The target is a stress-response A/B barrel domain-containing protein from Microbacteriaceae, possibly a single domain of it: MLIHVVSWKIADAAGPEGQQKIASIVAGLESLVGAVPSIRSLRVGPSVVTGPNHWDLGLVVEFNDEVGLEAYQVHPEHQKVGAQIRLLVSGQAVVDFLV

The starting binder is a nanobody (VHH): EVQLVESGGRLVRTGGSLRLSCAASGRTSSIHANGWFRQAPGKEREVVAAIVVSGSNKWHADFVKGRFTISRDNAKNTVYLQMNSLKPEDTAVYYCAAAAPIGFYEPKIYWGQGTQVTVSS

Here is the predicted structure of the unmutated complex.
Amino acid sequence: MLIHVVSWKIADAAGPEGQQKIASIVAGLESLVGAVPSIRSLRVGPSVVTGPNHWDLGLVVEFNDEVGLEAYQVHPEHQKVGAQIRLLVSGQAVVDFLV
Amino acid sequence: EVQLVESGGRLVRTGGSLRLSCAASGRTSSIHANGWFRQAPGKEREVVAAIVVSGSNKWHADFVKGRFTISRDNAKNTVYLQMNSLKPEDTAVYYCAAAAPIGFYEPKIYWGQGTQVTVSS
Repeated sequence: MLIHVVSWKIADAAGPEGQQKIASIVAGLESLVGAVPSIRSLRVGPSVVTGPNHWDLGLVVEFNDEVGLEAYQVHPEHQKVGAQIRLLVSGQAVVDFLV
Repeated sequence: EVQLVESGGRLVRTGGSLRLSCAASGRTSSIHANGWFRQAPGKEREVVAAIVVSGSNKWHADFVKGRFTISRDNAKNTVYLQMNSLKPEDTAVYYCAAAAPIGFYEPKIYWGQGTQVTVSS
């Protein structure tokens, strides 16, 4: 099983604009469940803790393997959501690992 | 490559209206989302509005909500920003942006050259 972990930094995340960006990104990512067949599970949510090492939004997606991750990454519906996210965030970090 | 050209920026009075246009050329079929950003002197560039190519998912910053509307003409590969009820704090250079995938990695953002909007009191 492959675990895809993404963390995003969002300007003014605590304020009304940051919260609107988060809500839009969450809705876009949740819409991928059922649209992208390789997703085994998807969880997304804002950080509930604020601090210098706490980023603003987290995503965890499960795939069977690297083939499933590749299928997700090139899927047209994911690419549309990813393009919108790229316009709204100020930073991104990604880790992919096997379990 | 994608090239973006903005137009429509000018001087207007408080309360006035403007429509900004952004024409895309080059590999326009690869564009998945468009945005408008602005940068005032001494400030960081900030997102104003974003739209996915399908036109069904739009986002507007709270500081422009109810006043600015992003839209897209897919036939012309042109994105618009309708700006109403303009305030002096809207004074900035406005940049058009397009996000397009490059292979399997994060989408690249393409930028226009910017168009100046000045709102006088």

The site is largely helical. The binder's CDR1 loop lies against target Q79, K80 and A83, CDR2 against target Q20, K21, Q84 and L88, and CDR3 along a surface that includes target E70, R86 and L87. The framework also touches target E17, L87 and L88. Numbering is sequential along each chain and follows no antibody scheme.

Every structure here, like every gain, loss or tie in binding, is a computational estimate and has not been measured. Each mutant is built on and compared with the current lead, initially the starting binder.

## Mutant 1

The binder changes H to Y at position 32 in CDR1 and G to T at position 103 in CDR3. H32 rests against target Q79 and K80, while G103 has no steady partner. Adding these substitutions should make binding much weaker. The mutant has no reliable modelled pose, so contacts cannot tell us which change is responsible.

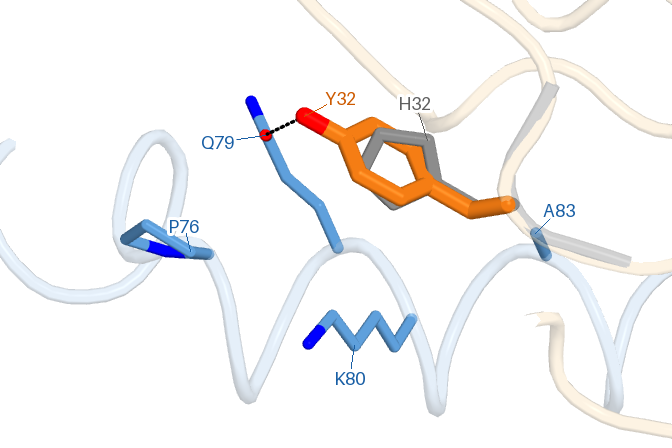
H to Y at binder position 32 near target Q79 and K80, with the old side chain gray, the new one orange and target residues blue. Dashes in these pictures mark polar contacts in a single prediction; the discussion ignores those that don't recur across predictions.

## Mutant 2

CDR1 changes H to L at position 32 and A to G at position 33. H32 touches target Q79 and K80, and A33 touches target A83. The predicted takeaway is that binding holds steady, and the current lead stays.

L32 keeps only target Q79, and G33 grazes target A83 and L87. Binder A50 gains target L87, while contacts with target Q84 and Q92 disappear. Histidine therefore seems dispensable, at least alongside this glycine.

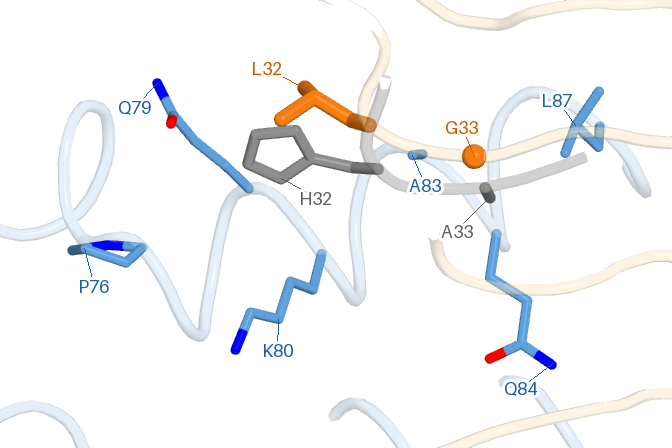
H to L at binder position 32 and A to G at 33, near target Q79, K80, A83 and L87.

## Mutant 3

The only substitution is H to D at position 32, again replacing the ring beside target Q79 and K80. Against this target, it is computed to be strongly unfavorable, and it is dropped. No dependable pose emerges. Perhaps a short, charged side chain covers this surface poorly and is costly to strip of water, even with a lysine nearby.

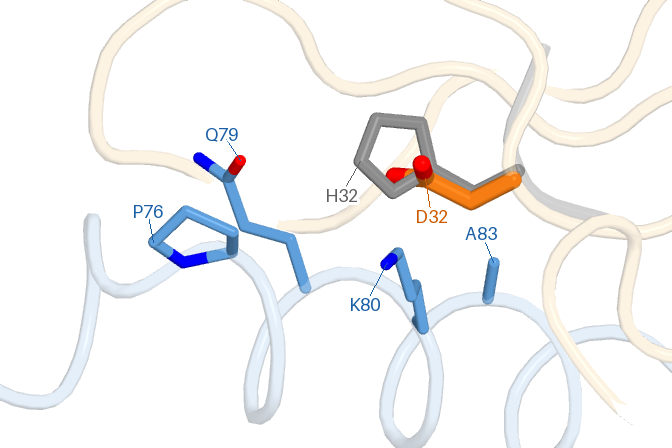
H to D at binder position 32, beside target Q79 and K80.

## Mutant 4

The binder is altered by V to Y at position 52 in CDR2 and P to G at position 107 in CDR3. V52 touches target Q84. P107 lies against target G82, A83 and R86, with a backbone hydrogen bond to the last. The predicted grip loosens, so neither change is kept.

The pose is uncertain. Tyrosine may crowd the interface, or glycine may make the loop too flexible.

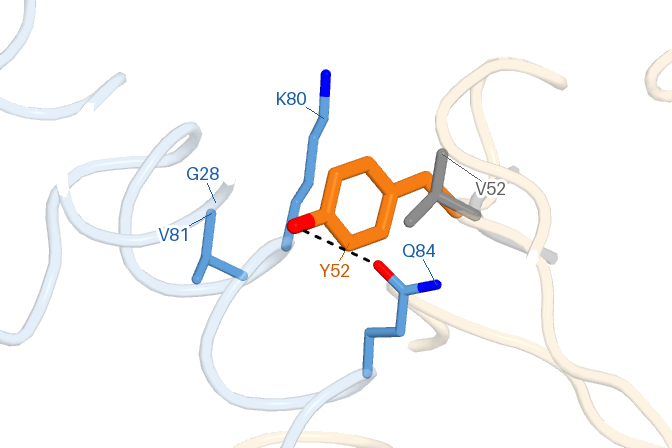
V to Y at binder position 52, near target K80 and Q84.

## Mutant 5

This mutant pairs N to F at position 34 in CDR1 with A to M at position 99 in CDR3. N34 grazes target L87, and A99 sits against target A83 and L87. Adding the pair should weaken binding sharply, and the current lead stands. The binder cannot be placed with confidence. Both side chains grow, so either may exceed the room near target L87.

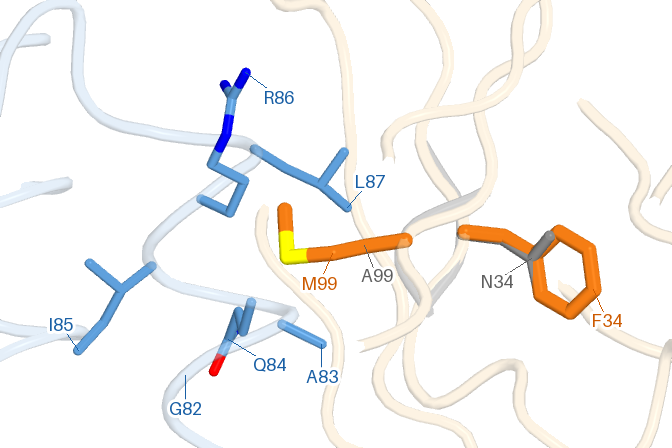
N to F at binder position 34 and A to M at 99, laid onto the earlier pose near target A83 and L87.

## Mutant 6

CDR3 changes A to D at position 99 and P to Y at position 107. A99 contacts target A83 and L87, and P107 contacts target G82, A83 and R86. Here the takeaway is that predicted binding improves, and this mutant becomes the current lead.

D99 touches target R86 and L87 and forms a salt bridge with the arginine, against which binder Y107 also rests. Binder E106 loses target Q92, and binder I109 loses target R86. Giving arginine an opposite charge and an aromatic neighbor plausibly outweighs these losses, though neither substitution is tested alone.

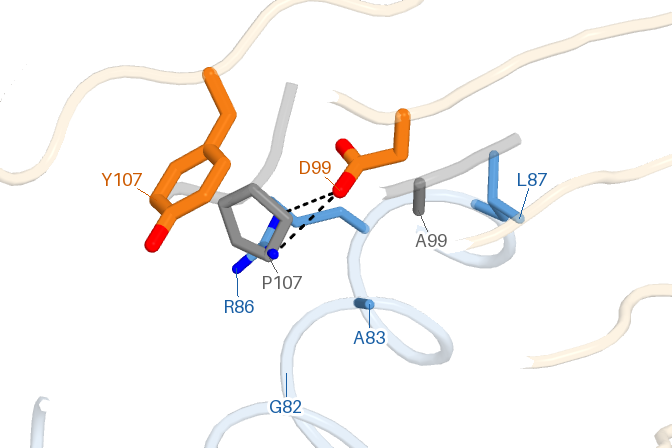
A to D at binder position 99 and P to Y at 107, near target A83, R86 and L87.

## Mutant 7

CDR2 changes S to R at position 56 and W to Y at position 59. S56 has no steady partner, while W59 covers target Q20, K21 and L88. The computed effect is neutral, and the pair is not kept. R56 finds no lasting contact and Y59 retains all three, suggesting that a smaller aromatic ring can serve here.

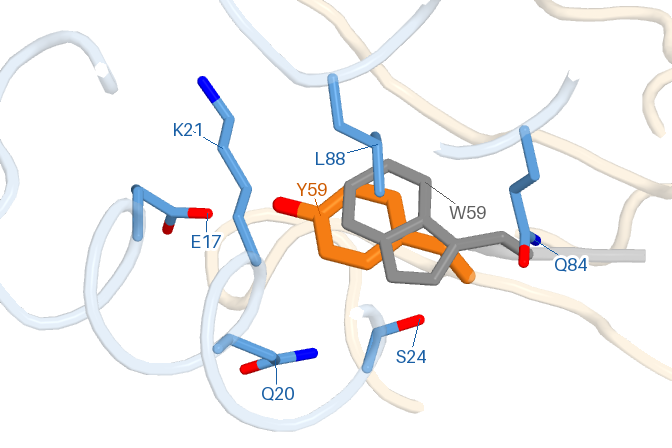
W to Y at binder position 59, near target Q20, K21 and L88.

## Mutant 8

CDR3 is altered by D to V at position 99 and Y to R at position 105. D99 pairs with target R86 and touches target L87, while Y105 leans on target Q73. The modelled grip stays about as it was, and the current lead is retained.

V99 has no salt bridge but contacts target A83, R86 and L87. R105 still meets target Q73, and binder I109 loses target L87. Compact nonpolar packing may compensate for the missing charge pair, although the second substitution clouds the comparison.

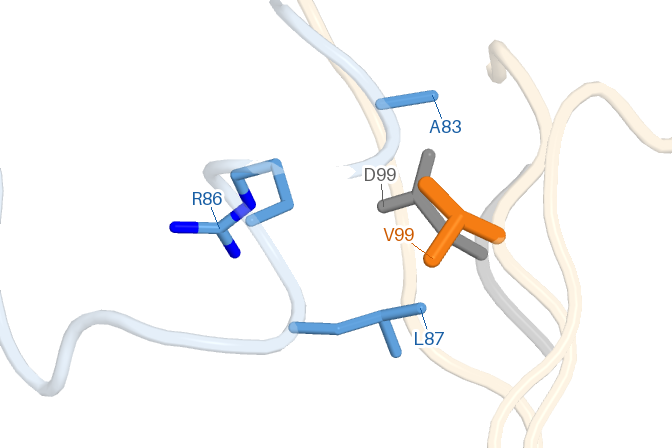
D to V at binder position 99, near target A83, R86 and L87.

## Mutant 9

W to N at position 59 replaces the CDR2 ring that covers target Q20, K21 and L88. Adding it should make binding weaker, so tryptophan stays.

N59 hydrogen bonds to target Q20 and S24 and still touches target L88. However, the packing against target Q20 and K21 is gone, including that of binder D62 on the glutamine. Since tyrosine appears tolerated, broad aromatic coverage probably matters more than these hydrogen bonds.

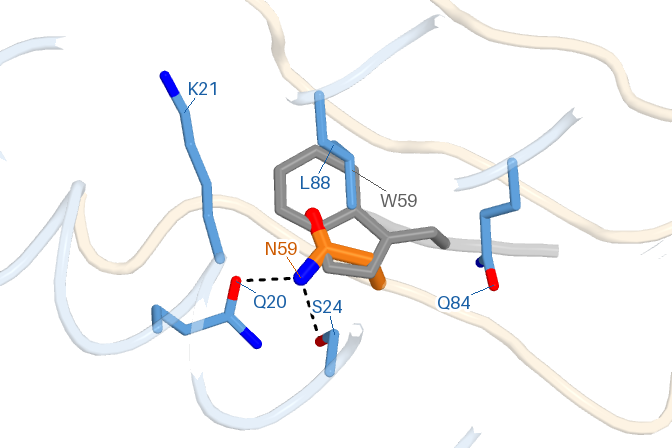
W to N at binder position 59, near target Q20, K21, S24 and L88.

## Mutant 10

The substitutions are G to S at position 35 in CDR1 and I to V at position 109 in CDR3. G35 brushes target L87, and I109 rests against it. The takeaway is a large predicted deterioration, and both are discarded. No trustworthy pose remains. Serine might crowd the target leucine, or the shorter valine might leave a gap beside it.

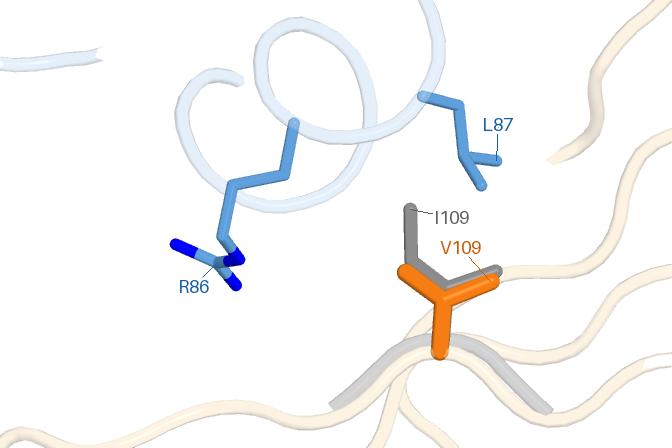
I to V at binder position 109, laid onto the earlier pose near target R86 and L87.

## Mutant 11

CDR2 changes V to I at position 52 and K to H at position 58. In the current lead, V52 contacts target K80 and K58 just reaches target Q84. The pair is predicted to be unfavorable and is set aside. I52 and H58 make the same contacts as their predecessors, which leaves the decline unexplained.

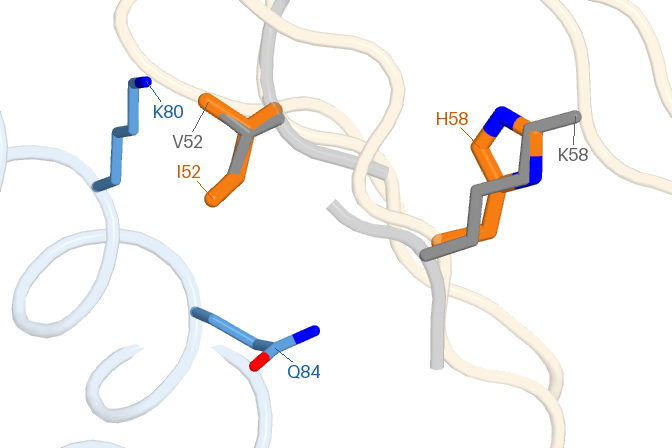
V to I at binder position 52 and K to H at 58, near target K80 and Q84.

## Mutant 12

The binder is altered by N to L at position 57, a CDR2 residue that grazes target Q84. Its predicted grip tightens greatly, making this mutant the current lead.

L57 also only grazes target Q84, so the contacts do not explain the gain, although it belongs to this one substitution. Leucine may be easier to shield from water than asparagine, or may favor a useful loop shape.

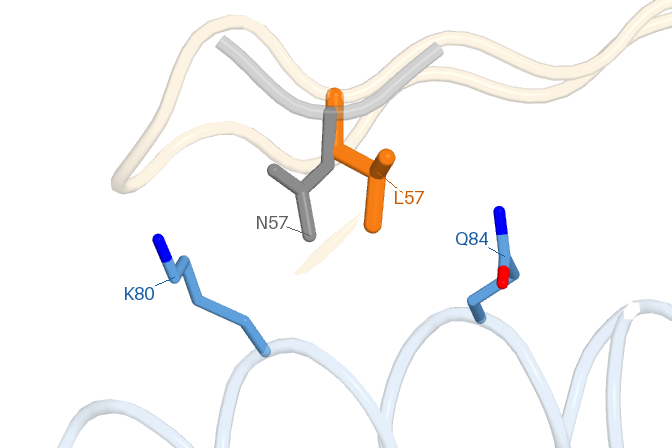
N to L at binder position 57, near target K80 and Q84.

## Mutant 13

CDR2 changes S to G at position 54 and L to A at position 57. S54 lightly touches target K80, as L57 does target Q84. Adding these should make binding far weaker, and neither is carried forward.

The pose shifts, leaving G54 without a steady partner and A57 against target Q79. Lost leucine bulk or added glycine flexibility could unsettle the loop.

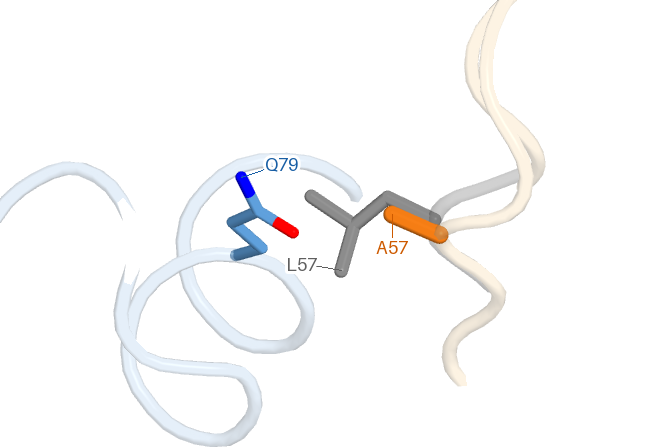
L to A at binder position 57 near target Q79, with the old binder laid onto the new pose.

## Mutant 14

This mutant combines G to M at position 55 in CDR2 with D to F at position 99 in CDR3. G55 skims target K80, and D99 forms the salt bridge with target R86. The computed takeaway is that binding deteriorates severely, so the current lead stays.

No pose is well supported. Both mutants with a large residue at position 99 fare badly, which suggests limited space, but each carries another substitution that could be responsible.

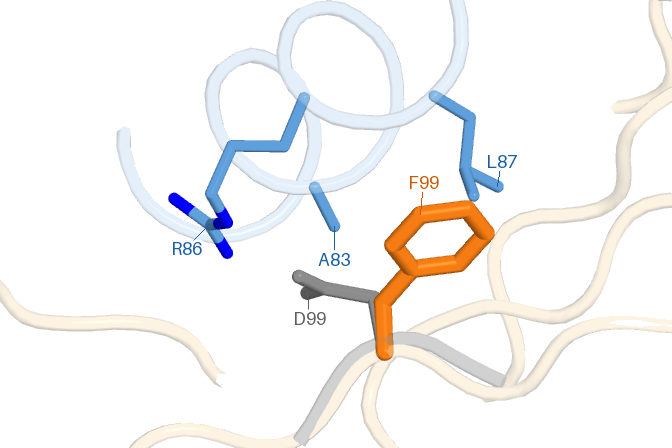
D to F at binder position 99, laid onto the earlier pose near target A83, R86 and L87.

## Mutant 15

The substitutions are S to D at position 54 in CDR2 and F to L at position 104 in CDR3. S54 has only a glancing contact with target K80, as F104 has with target E70. The pair is predicted to be favorable and joins the current lead.

D54 forms a salt bridge with target K80. L104 settles against target E70 and Q73, with a backbone hydrogen bond to the latter. Binder H32, D99 and Y105 gain target Q79, A83 and L69, respectively. Charge pairing, a better seated CDR3, or both could account for the improvement.

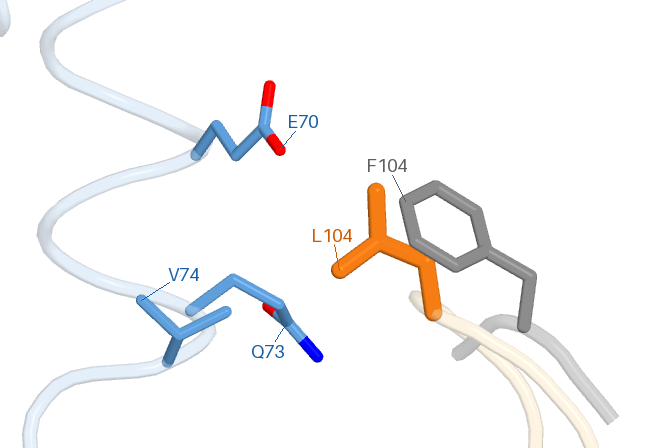
F to L at binder position 104, near target E70, Q73 and V74.

## Mutant 16

CDR1 is altered by H to Y at position 32 and A to L at position 33, where the old residues touch target Q79 and A83, respectively. The modelled grip loosens greatly, and the pair is dropped.

Y32 keeps target Q79, and L33 spreads across target A83, Q84 and L87. Yet binder L57, W59 and L104 lose their packing with target Q84, K21 and E70, respectively. Extra bulk may prop the interface apart. Tyrosine at 32 also appears in mutant 1, but is never tested alone.

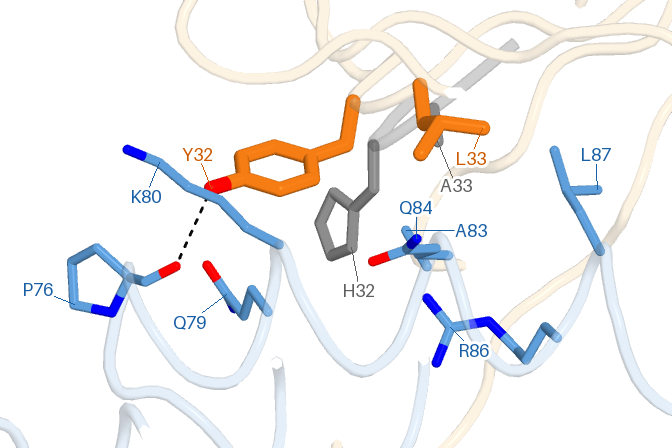
H to Y at binder position 32 and A to L at 33, near target Q79, A83, Q84 and L87.

## Mutant 17

The binder changes S to G at position 56 in CDR2 and L to R at position 104 in CDR3. S56 now hydrogen bonds to target K80, and L104 contacts target E70 and Q73. Adding these should make little difference to binding, so the current lead remains.

R104 forms a salt bridge with target E70, binder Y105 hydrogen bonds to the same glutamate, and binder V52 gains target Q84. Meanwhile, G56 has no steady partner, R104 misses target Q73, and binder H32, D54 and L57 lose their links to target Q79, K80 and Q84. The gains and losses may simply cancel.

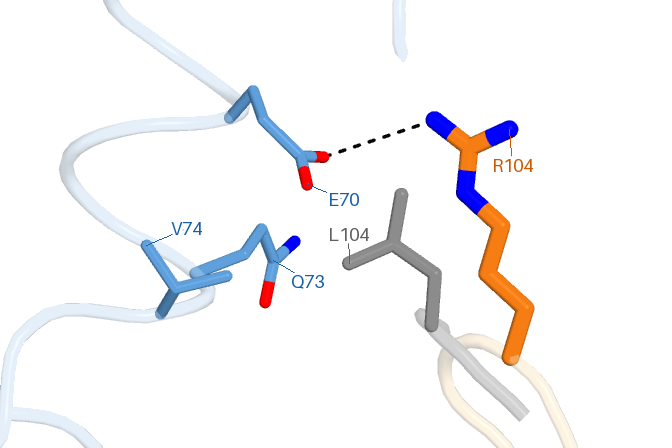
L to R at binder position 104, near target E70, Q73 and V74.

## What the target wants

The best design overall is mutant 15, predicted to bind far better than the start: EVQLVESGGRLVRTGGSLRLSCAASGRTSSIHANGWFRQAPGKEREVVAAIVVDGSLKWHADFVKGRFTISRDNAKNTVYLQMNSLKPEDTAVYYCAADAPIGLYEYKIYWGQGTQVTVSS

It carries S to D at position 54, N to L at 57, A to D at 99, F to L at 104 and P to Y at 107, and its modelled interface is confident.

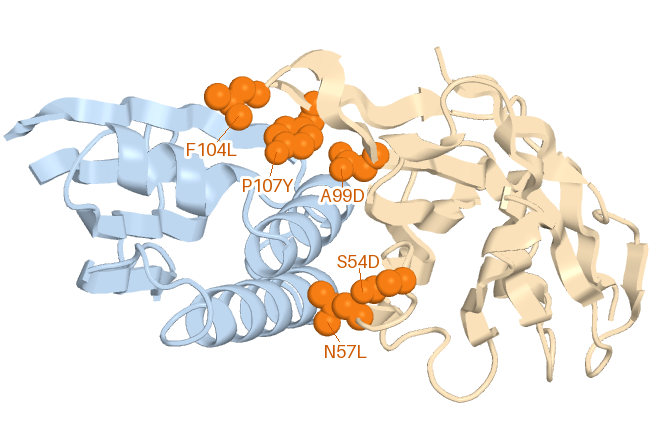
The final complex, with the target pale blue, the binder pale orange and side chains that differ from the start as orange spheres.

The predictions favor a nonpolar center, with binder A33 on target A83, binder F37 and I109 on target L87, and binder V47 on target L88. Beside it they favor an aromatic residue at position 59, covering target Q20, K21 and L88. Leucine at 57, near target Q84, gives the only predicted gain traceable to a single substitution.

Around this center, the favored design places binder D54 against target K80, binder D99 and Y107 against target R86, and binder L104 against target E70 and Q73. These substitutions arrive in pairs, and the salt bridges appear replaceable, since mutants with valine at 99 or arginine at 104 each give one up and roughly tie.

The predictions argue against aspartate at 32 and asparagine at 59. With less certainty about the individual culprit, they also disfavor added bulk at 32 through 35 or at 52, large residues at 99, and trimming 57, 107 or 109. Above all, they favor substitutions that leave the rest of the interface seated, because one residue can gain contacts while the binder as a whole is predicted to lose affinity.